Substitutions in a minibinder directed at an Rpn family protein

The target was a protein from Bacillota annotated as an Rpn family recombination-promoting nuclease or putative transposase, and the sequence used may represent a single domain of it. All structures and binding effects described here were computed; none was measured.

Target sequence: MKIQNPHDKFFKETFGNVEVTKDFLNNYLPQNIMNVIDMNTLEPQKDSFINEELQEGFSDMLFKVNINKKEGYIYFVFEHKSYTSIDIAFQLLKYMIEIWESKIKKEKTDKLPMIIPLVIYHGKGS

Starting binder, 65 residues: MTLEEEIREAMKMAKELAKERGNPDLQLIAIFIDDNGEPRFVAAGKDDETGKELEEYFNEMAKEQ

Predicted starting complex, target first:
Amino acid sequence: MKIQNPHDKFFKETFGNVEVTKDFLNNYLPQNIMNVIDMNTLEPQKDSFINEELQEGFSDMLFKVNINKKEGYIYFVFEHKSYTSIDIAFQLLKYMIEIWESKIKKEKTDKLPMIIPLVIYHGKGS
Amino acid sequence: MTLEEEIREAMKMAKELAKERGNPDLQLIAIFIDDNGEPRFVAAGKDDETGKELEEYFNEMAKEQ
Repeated sequence: MKIQNPHDKFFKETFGNVEVTKDFLNNYLPQNIMNVIDMNTLEPQKDSFINEELQEGFSDMLFKVNINKKEGYIYFVFEHKSYTSIDIAFQLLKYMIEIWESKIKKEKTDKLPMIIPLVIYHGKGS
Repeated sequence: MTLEEEIREAMKMAKELAKERGNPDLQLIAIFIDDNGEPRFVAAGKDDETGKELEEYFNEMAKEQ
């Protein structure tokens, strides 16, 4: 068992509370996206795809949620101040493909769920 | 390349794979939230022009909220 990064622990304890996550989304998503998201279906998933090297600088959390009455996903990525890495974009690509391939295999469907990455970062240009 | 630019390119690659899997009309959007809580949007549409239009749409909507 890996000793958990304190920033990662705080992030997962905070957003692991579905009501906190709902409030966050209600505050930041534009209304035209909120109109198609069924917040009553928001459900945290146990999957995590950020490897140990990236956990020094990032945390992630996956949520399943119905988008436009179909199964979709919101993928939270949180960048910590203490570490910087640009590998997270490649991890996101890998993760999107894995979710899609898993769904195709399990449900024998050609329809891919929408996956919305939500990246919270310390923007230096801000 | 910035993080936003890298994620846009990753989304373009994911979009191309989705097209090959029979989802040619799938469009992808990513949301970036900085320390000030200001949302910014990047998108991958069916082509570069459509992606840019989608980004402009959501970024303008965010300014009006």

The site on the target was largely nonpolar. It comprised a strand from I115 to Y121 with its adjoining loops, a helical face from I88 to W100, and a patch extending from F24 to I33. The binder laid its first helix against the helical face and paired its first strand with the target's strand. In each round, a script made substitutions in the best design so far, called the parent.

In the first round, the I31->V variant was predicted to bind less tightly than the parent. Binder I31, in the first strand, had formed backbone hydrogen bonds with target P117 and V119 and packed against target L29, I116 and L118. Valine preserved the strand pairing but, being one carbon shorter, lost I116, which suggested that the extra reach mattered.

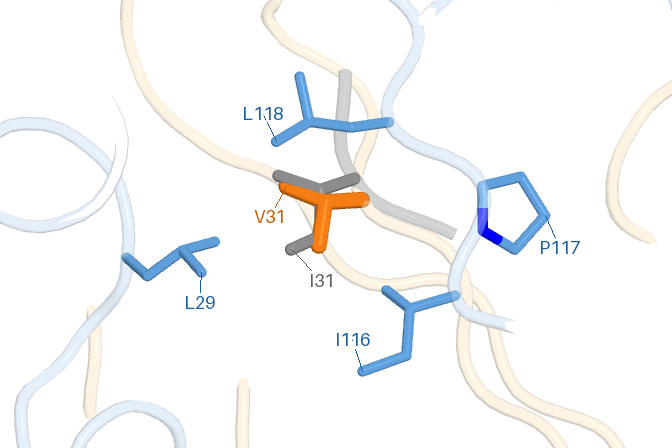
The I31->V substitution near target L29, I116, P117 and L118, with the old side chain in gray, the new one in orange and target residues in blue. The close-ups each come from a single predicted structure, whose polar contacts are dashed; a bond that most other predictions lack is treated as absent in the text.

With M13->E/L26->Q, binding was expected to be far worse, and no reliable bound arrangement emerged. Binder M13, in the first helix, had rested on target L93, and the loop residue L26 on target W100. Polar side chains probably suited these greasy surfaces poorly, although the effects of the two could not be separated.

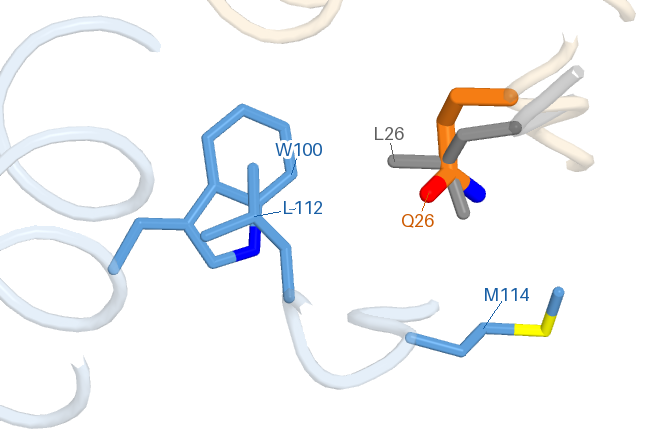
The L26->Q substitution near target W100, L112 and M114, with the variant superimposed on the parent's pose.

The predicted outcome of L3->S was a loss. Binder L3, near the start of the first helix, had only grazed target I88 and V119, and serine merely brushed target S85. Hydrogen bonds from binder E4 to target Y121 and from binder D35 to target H122 also disappeared, so leucine may have helped to seat this end of the interface.

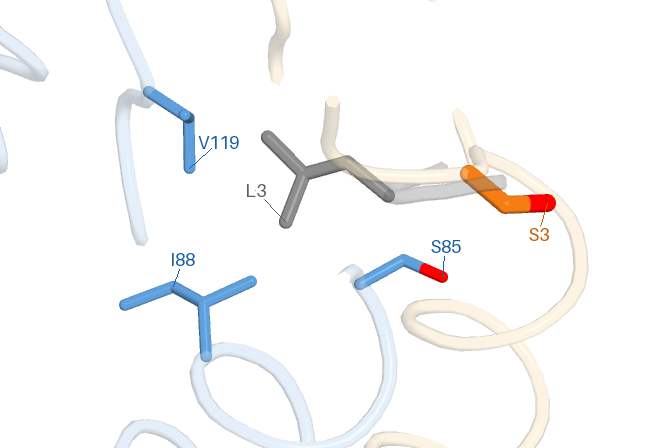
The L3->S substitution near target S85, I88 and V119.

For E6->P, the computed verdict was unfavorable. Binder E6 had packed against target I86. Proline kept that contact and added target S85, but binder F32 and D34 lost their packing on target Y121. Proline lacks a backbone amide hydrogen and may have disturbed the first helix.

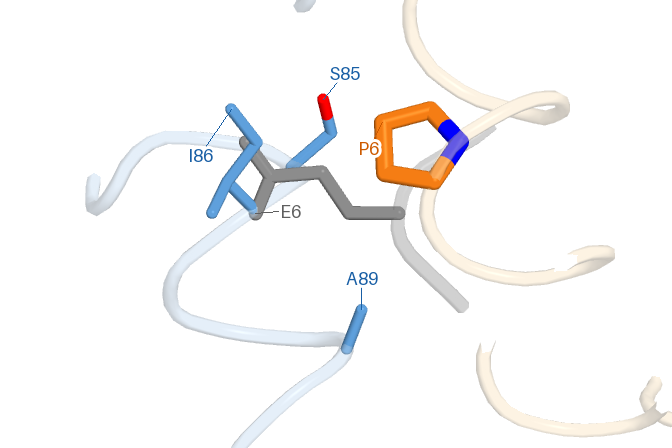
The E6->P substitution near target S85, I86 and A89.

The E4->Q/L28->R variant was predicted to bind far less tightly than the parent and could not be placed with confidence. Binder E4 had hydrogen-bonded to target Y121, while L28, in the first strand, had lain against target M96 and W100. Putting a charge against those nonpolar residues was the likelier cause, but this round alone could not establish it.

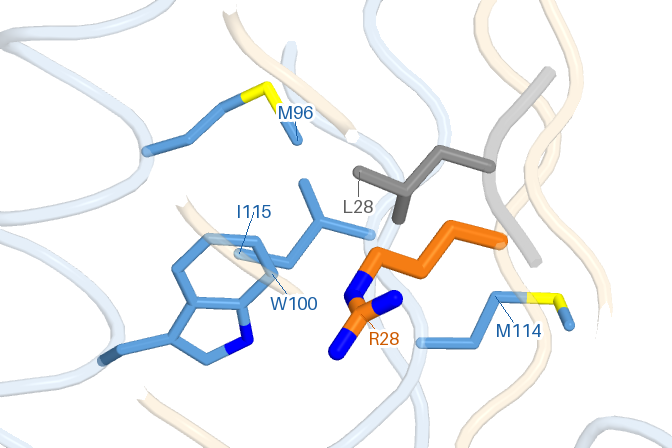
The L28->R substitution near target M96, W100, M114 and I115.

Following E6->I/F32->V, the target was expected to be bound less well. Isoleucine extended the contact of binder position 6 from target I86 to S85 and A89 as well. In the first strand, binder F32 had covered target V119 and Y121, whereas valine touched only Y121. The wider helix contact thus brought no net gain, though either substitution could have been responsible.

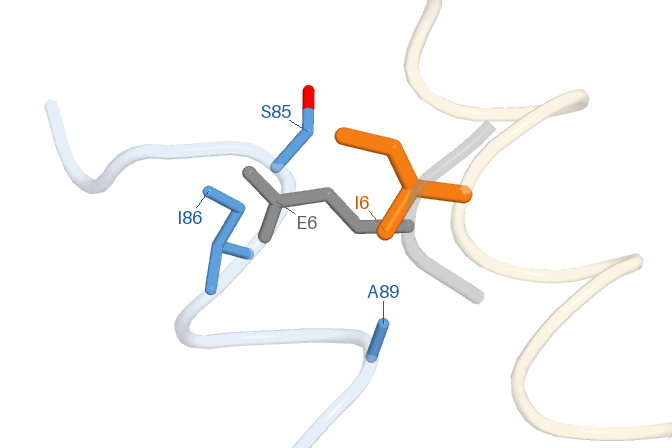
The E6->I substitution near target S85, I86 and A89.

The computed result of E6->V was a large loss, with no dependable model of the complex. Valine is less suited to a helix than the glutamate that had lain against target I86. However, isoleucine is similarly branched and had done less harm in the preceding pair, and the contacts did not explain the difference.

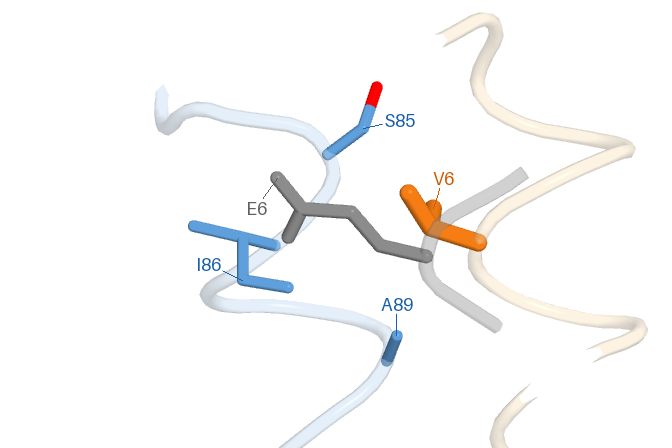
The E6->V substitution near target S85, I86 and A89.

The prediction for A14->Y/P39->D was strongly unfavorable, and the binder's position was uncertain. Binder A14 had fitted against target M96 and W100, where the first helix probably left little room for an aromatic ring. Binder P39, in the second strand, had made only marginal contact with target Y28, but aspartate there could also have contributed.

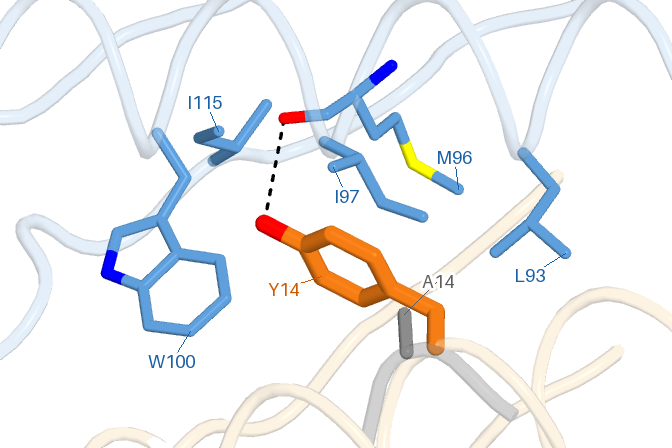
The A14->Y substitution near target L93, M96, I97, W100 and I115.

The F58->A variant was modelled as binding less tightly than the parent. From the binder's second helix, F58 had packed against target N32 and I33. Alanine reached neither and only skimmed target P30, suggesting that a large side chain was needed to span the gap.

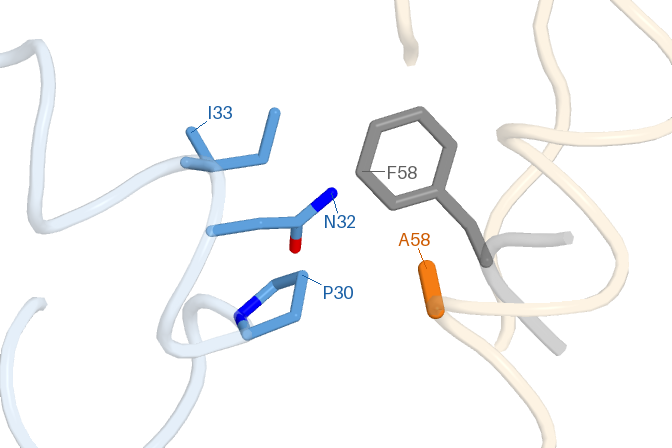
The F58->A substitution near target P30, N32 and I33.

After A14->M/I33->R, predicted binding was much worse, and no convincing complex was obtained. Methionine added bulk where binder A14 had met target M96 and W100. Binder I33 had packed among target F24, Y28 and L118, with its backbone bonded to target V119 and Y121, so arginine brought a charge to a hydrophobic part of the strand pairing. Either change could have been disruptive.

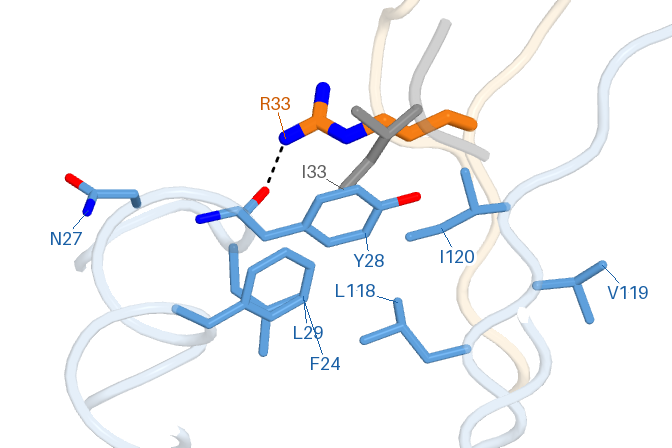
The I33->R substitution near target F24, Y28, L118 and I120.

The effect of L3->I/D34->E on predicted binding was negligible. Isoleucine packed against target I88 and Y121, firmer contacts than binder L3 had made. At the end of the binder's first strand, glutamate gave up the contact of D34 with target Y121, and binder E6 came near the like-charged target D87. Gains and losses may have cancelled, and the parent was retained.

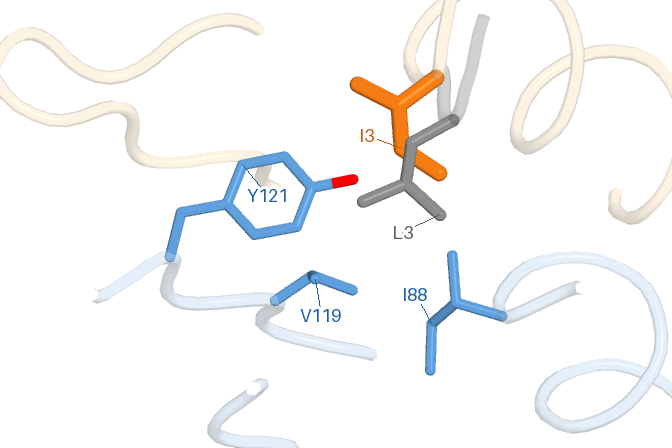
The L3->I substitution near target I88, V119 and Y121.

For E4->L, the computed verdict was neutral, and the substitution was not kept. Leucine lost the hydrogen bond from binder E4 to target Y121 and found no stable contact of its own. That bond therefore appeared dispensable, and its disappearance was unlikely to explain the earlier losses.

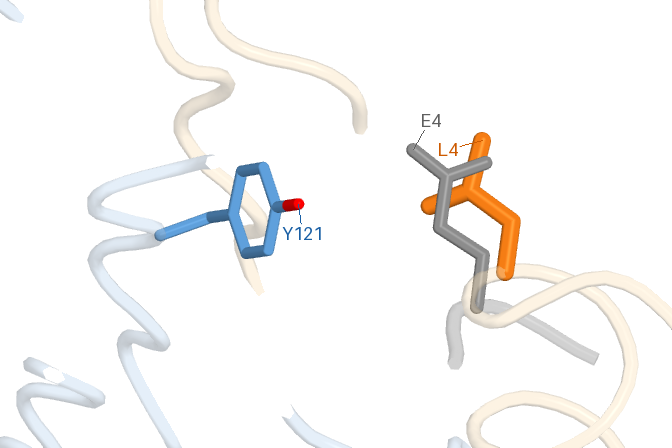
The E4->L substitution near target Y121.

The E6->D/F32->E variant was predicted to bind far less tightly, with no well-defined placement on the target. Aspartate shortened the binder side chain that had reached target I86 and is a poorer helix former. Glutamate put a charge where binder F32 had covered target V119 and Y121. Both were plausible liabilities, and neither was tested alone.

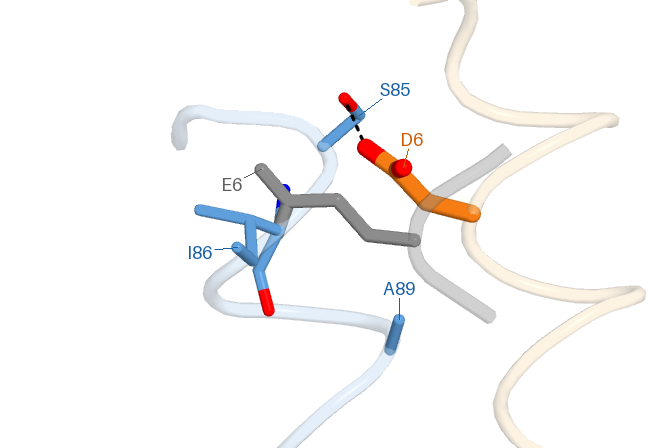
The E6->D substitution near target S85, I86 and A89.

With I7->V/R21->L, the target was expected to be bound better, and this variant became the parent. Both positions lay in the binder's first helix. Valine retained the contacts of I7 with target A89 and L92. Binder R21 had only skirted target E101, I104, D110 and L112, whereas leucine packed against L112, and binder L3 also settled onto target I88. The new hydrophobic contacts were a plausible source of the gain, but the credit belonged to the pair.

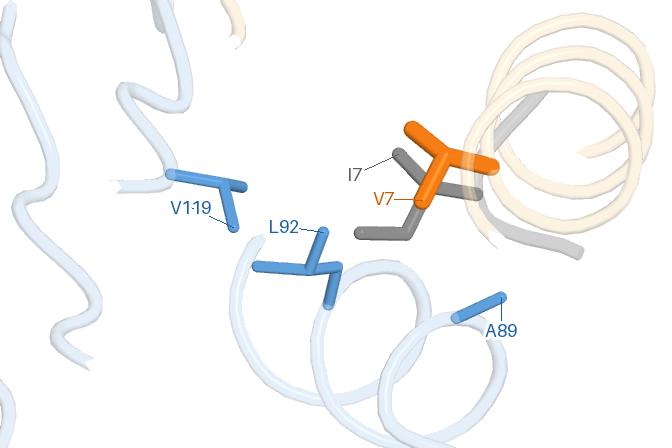
The I7->V substitution near target A89, L92 and V119.

The predicted outcome of N23->V in the new parent was a large loss, leaving no trustworthy bound structure. Binder N23, in the loop after the first helix, had hydrogen-bonded to the backbone of target D110 and L112 and packed against L112. The valine side chain could make no such bonds.

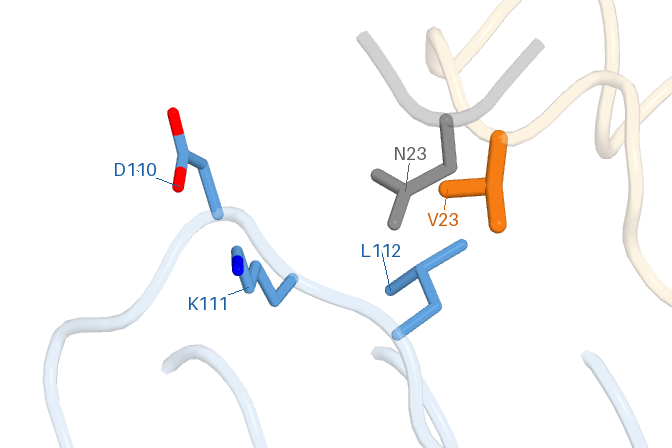
The N23->V substitution near target D110, K111 and L112.

For N23->I, the computed verdict was likewise strongly unfavorable, and the binder again had no clear placement. A larger nonpolar group did not make up for the missing amide. Together, the two variants suggested that this binder position needed hydrogen bonds to the target backbone, or a loop shape that these branched residues adopted poorly.

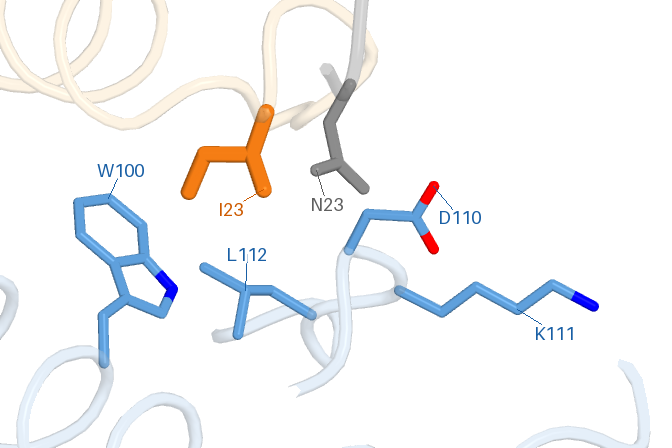
The N23->I substitution near target W100, D110, K111 and L112.

The F32->L variant was predicted to bind more tightly than the parent and replaced it. Binder F32 had contacted target V119 and Y121, while leucine packed on V119 alone, so added contact did not explain the gain. Leucine may simply have fitted better against V119, which valine had failed to reach in the earlier paired substitution.

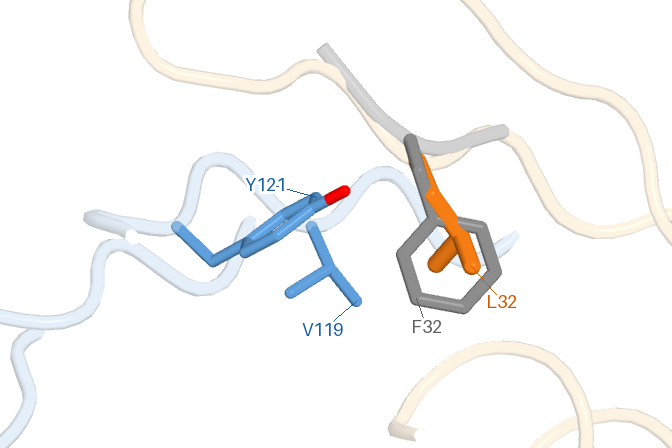
The F32->L substitution near target V119 and Y121.

Following Q27->E, binding was expected to be about the same, and the parent stood. Both side chains at this binder loop position made only glancing contact with target M114, although neighboring binder L26 now packed against it. The charge was probably tolerated because it lay at the margin of the interface.

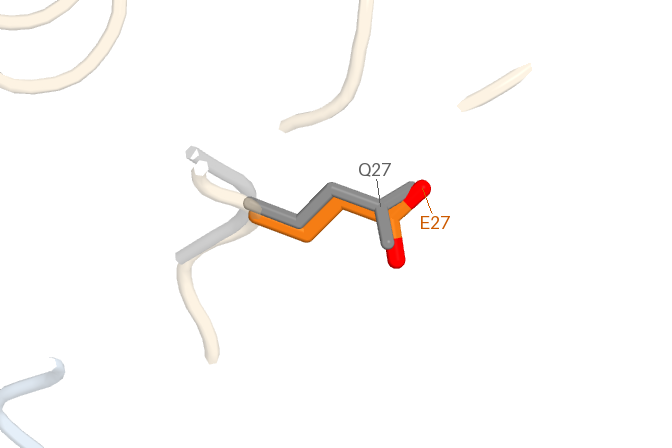
The Q27->E substitution in the binder.

The predicted effect of L28->R was a large loss. Arginine still touched target W100 and formed a hydrogen bond to the backbone of target I115, but it lost the packing of binder L28 on target M96, and binder I29 lost target I116. The new bond evidently did not repay the cost of a charge in this hydrophobic patch. This substitution could therefore have accounted for the result of E4->Q/L28->R.

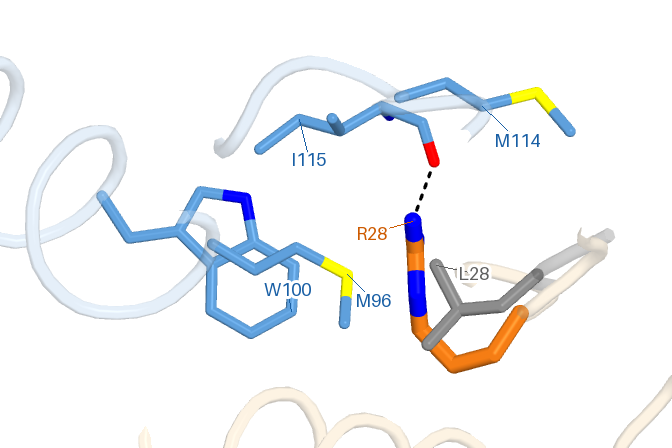
The L28->R substitution near target M96, W100, M114 and I115.

The best design overall carried I7->V/R21->L/F32->L. It was predicted to bind better than the starting design, and its interface was modelled with confidence.

Final binder sequence: MTLEEEVREAMKMAKELAKELGNPDLQLIAILIDDNGEPRFVAAGKDDETGKELEEYFNEMAKEQ

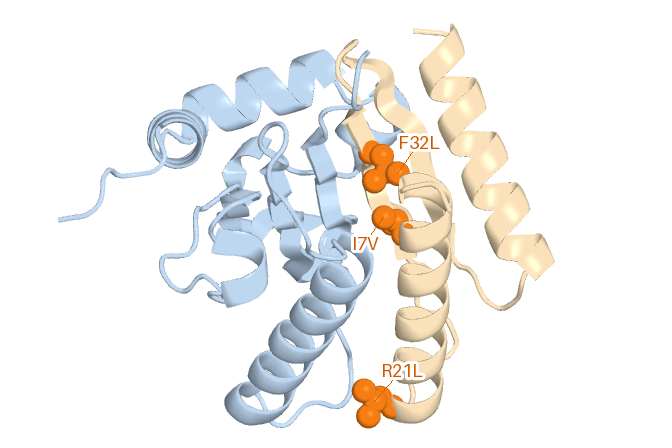
The final complex, with the target in pale blue, the binder in pale orange and the side chains that differ from the start as orange spheres.

Taken together, the predictions favored a binder that paired a strand with target P117 to Y121 and surrounded it with well-fitted nonpolar side chains. Along that binder strand, they favored leucine at 28 against target M96 and W100, isoleucine at 31 to reach target I116, and leucine at 32 against target V119. Elsewhere, they favored asparagine at binder position 23 for the backbone of target D110 and L112, a large ring at 58 against target N32 and I33, a nonpolar residue at 3, and glutamate at 6 over the alternatives tried. Evidence from paired substitutions, which was less certain, supported valine at 7 with leucine at 21, a small alanine at 14, and hydrophobic residues at 13, 26 and 33.

Binder positions 4 and 27 tolerated the changes made singly there. The predictions argued against putting charge on the target's hydrophobic surfaces, adding bulk beside target M96 and W100, shortening binder residues 31 or 58, and exchanging the amide of binder N23 for a branched nonpolar group.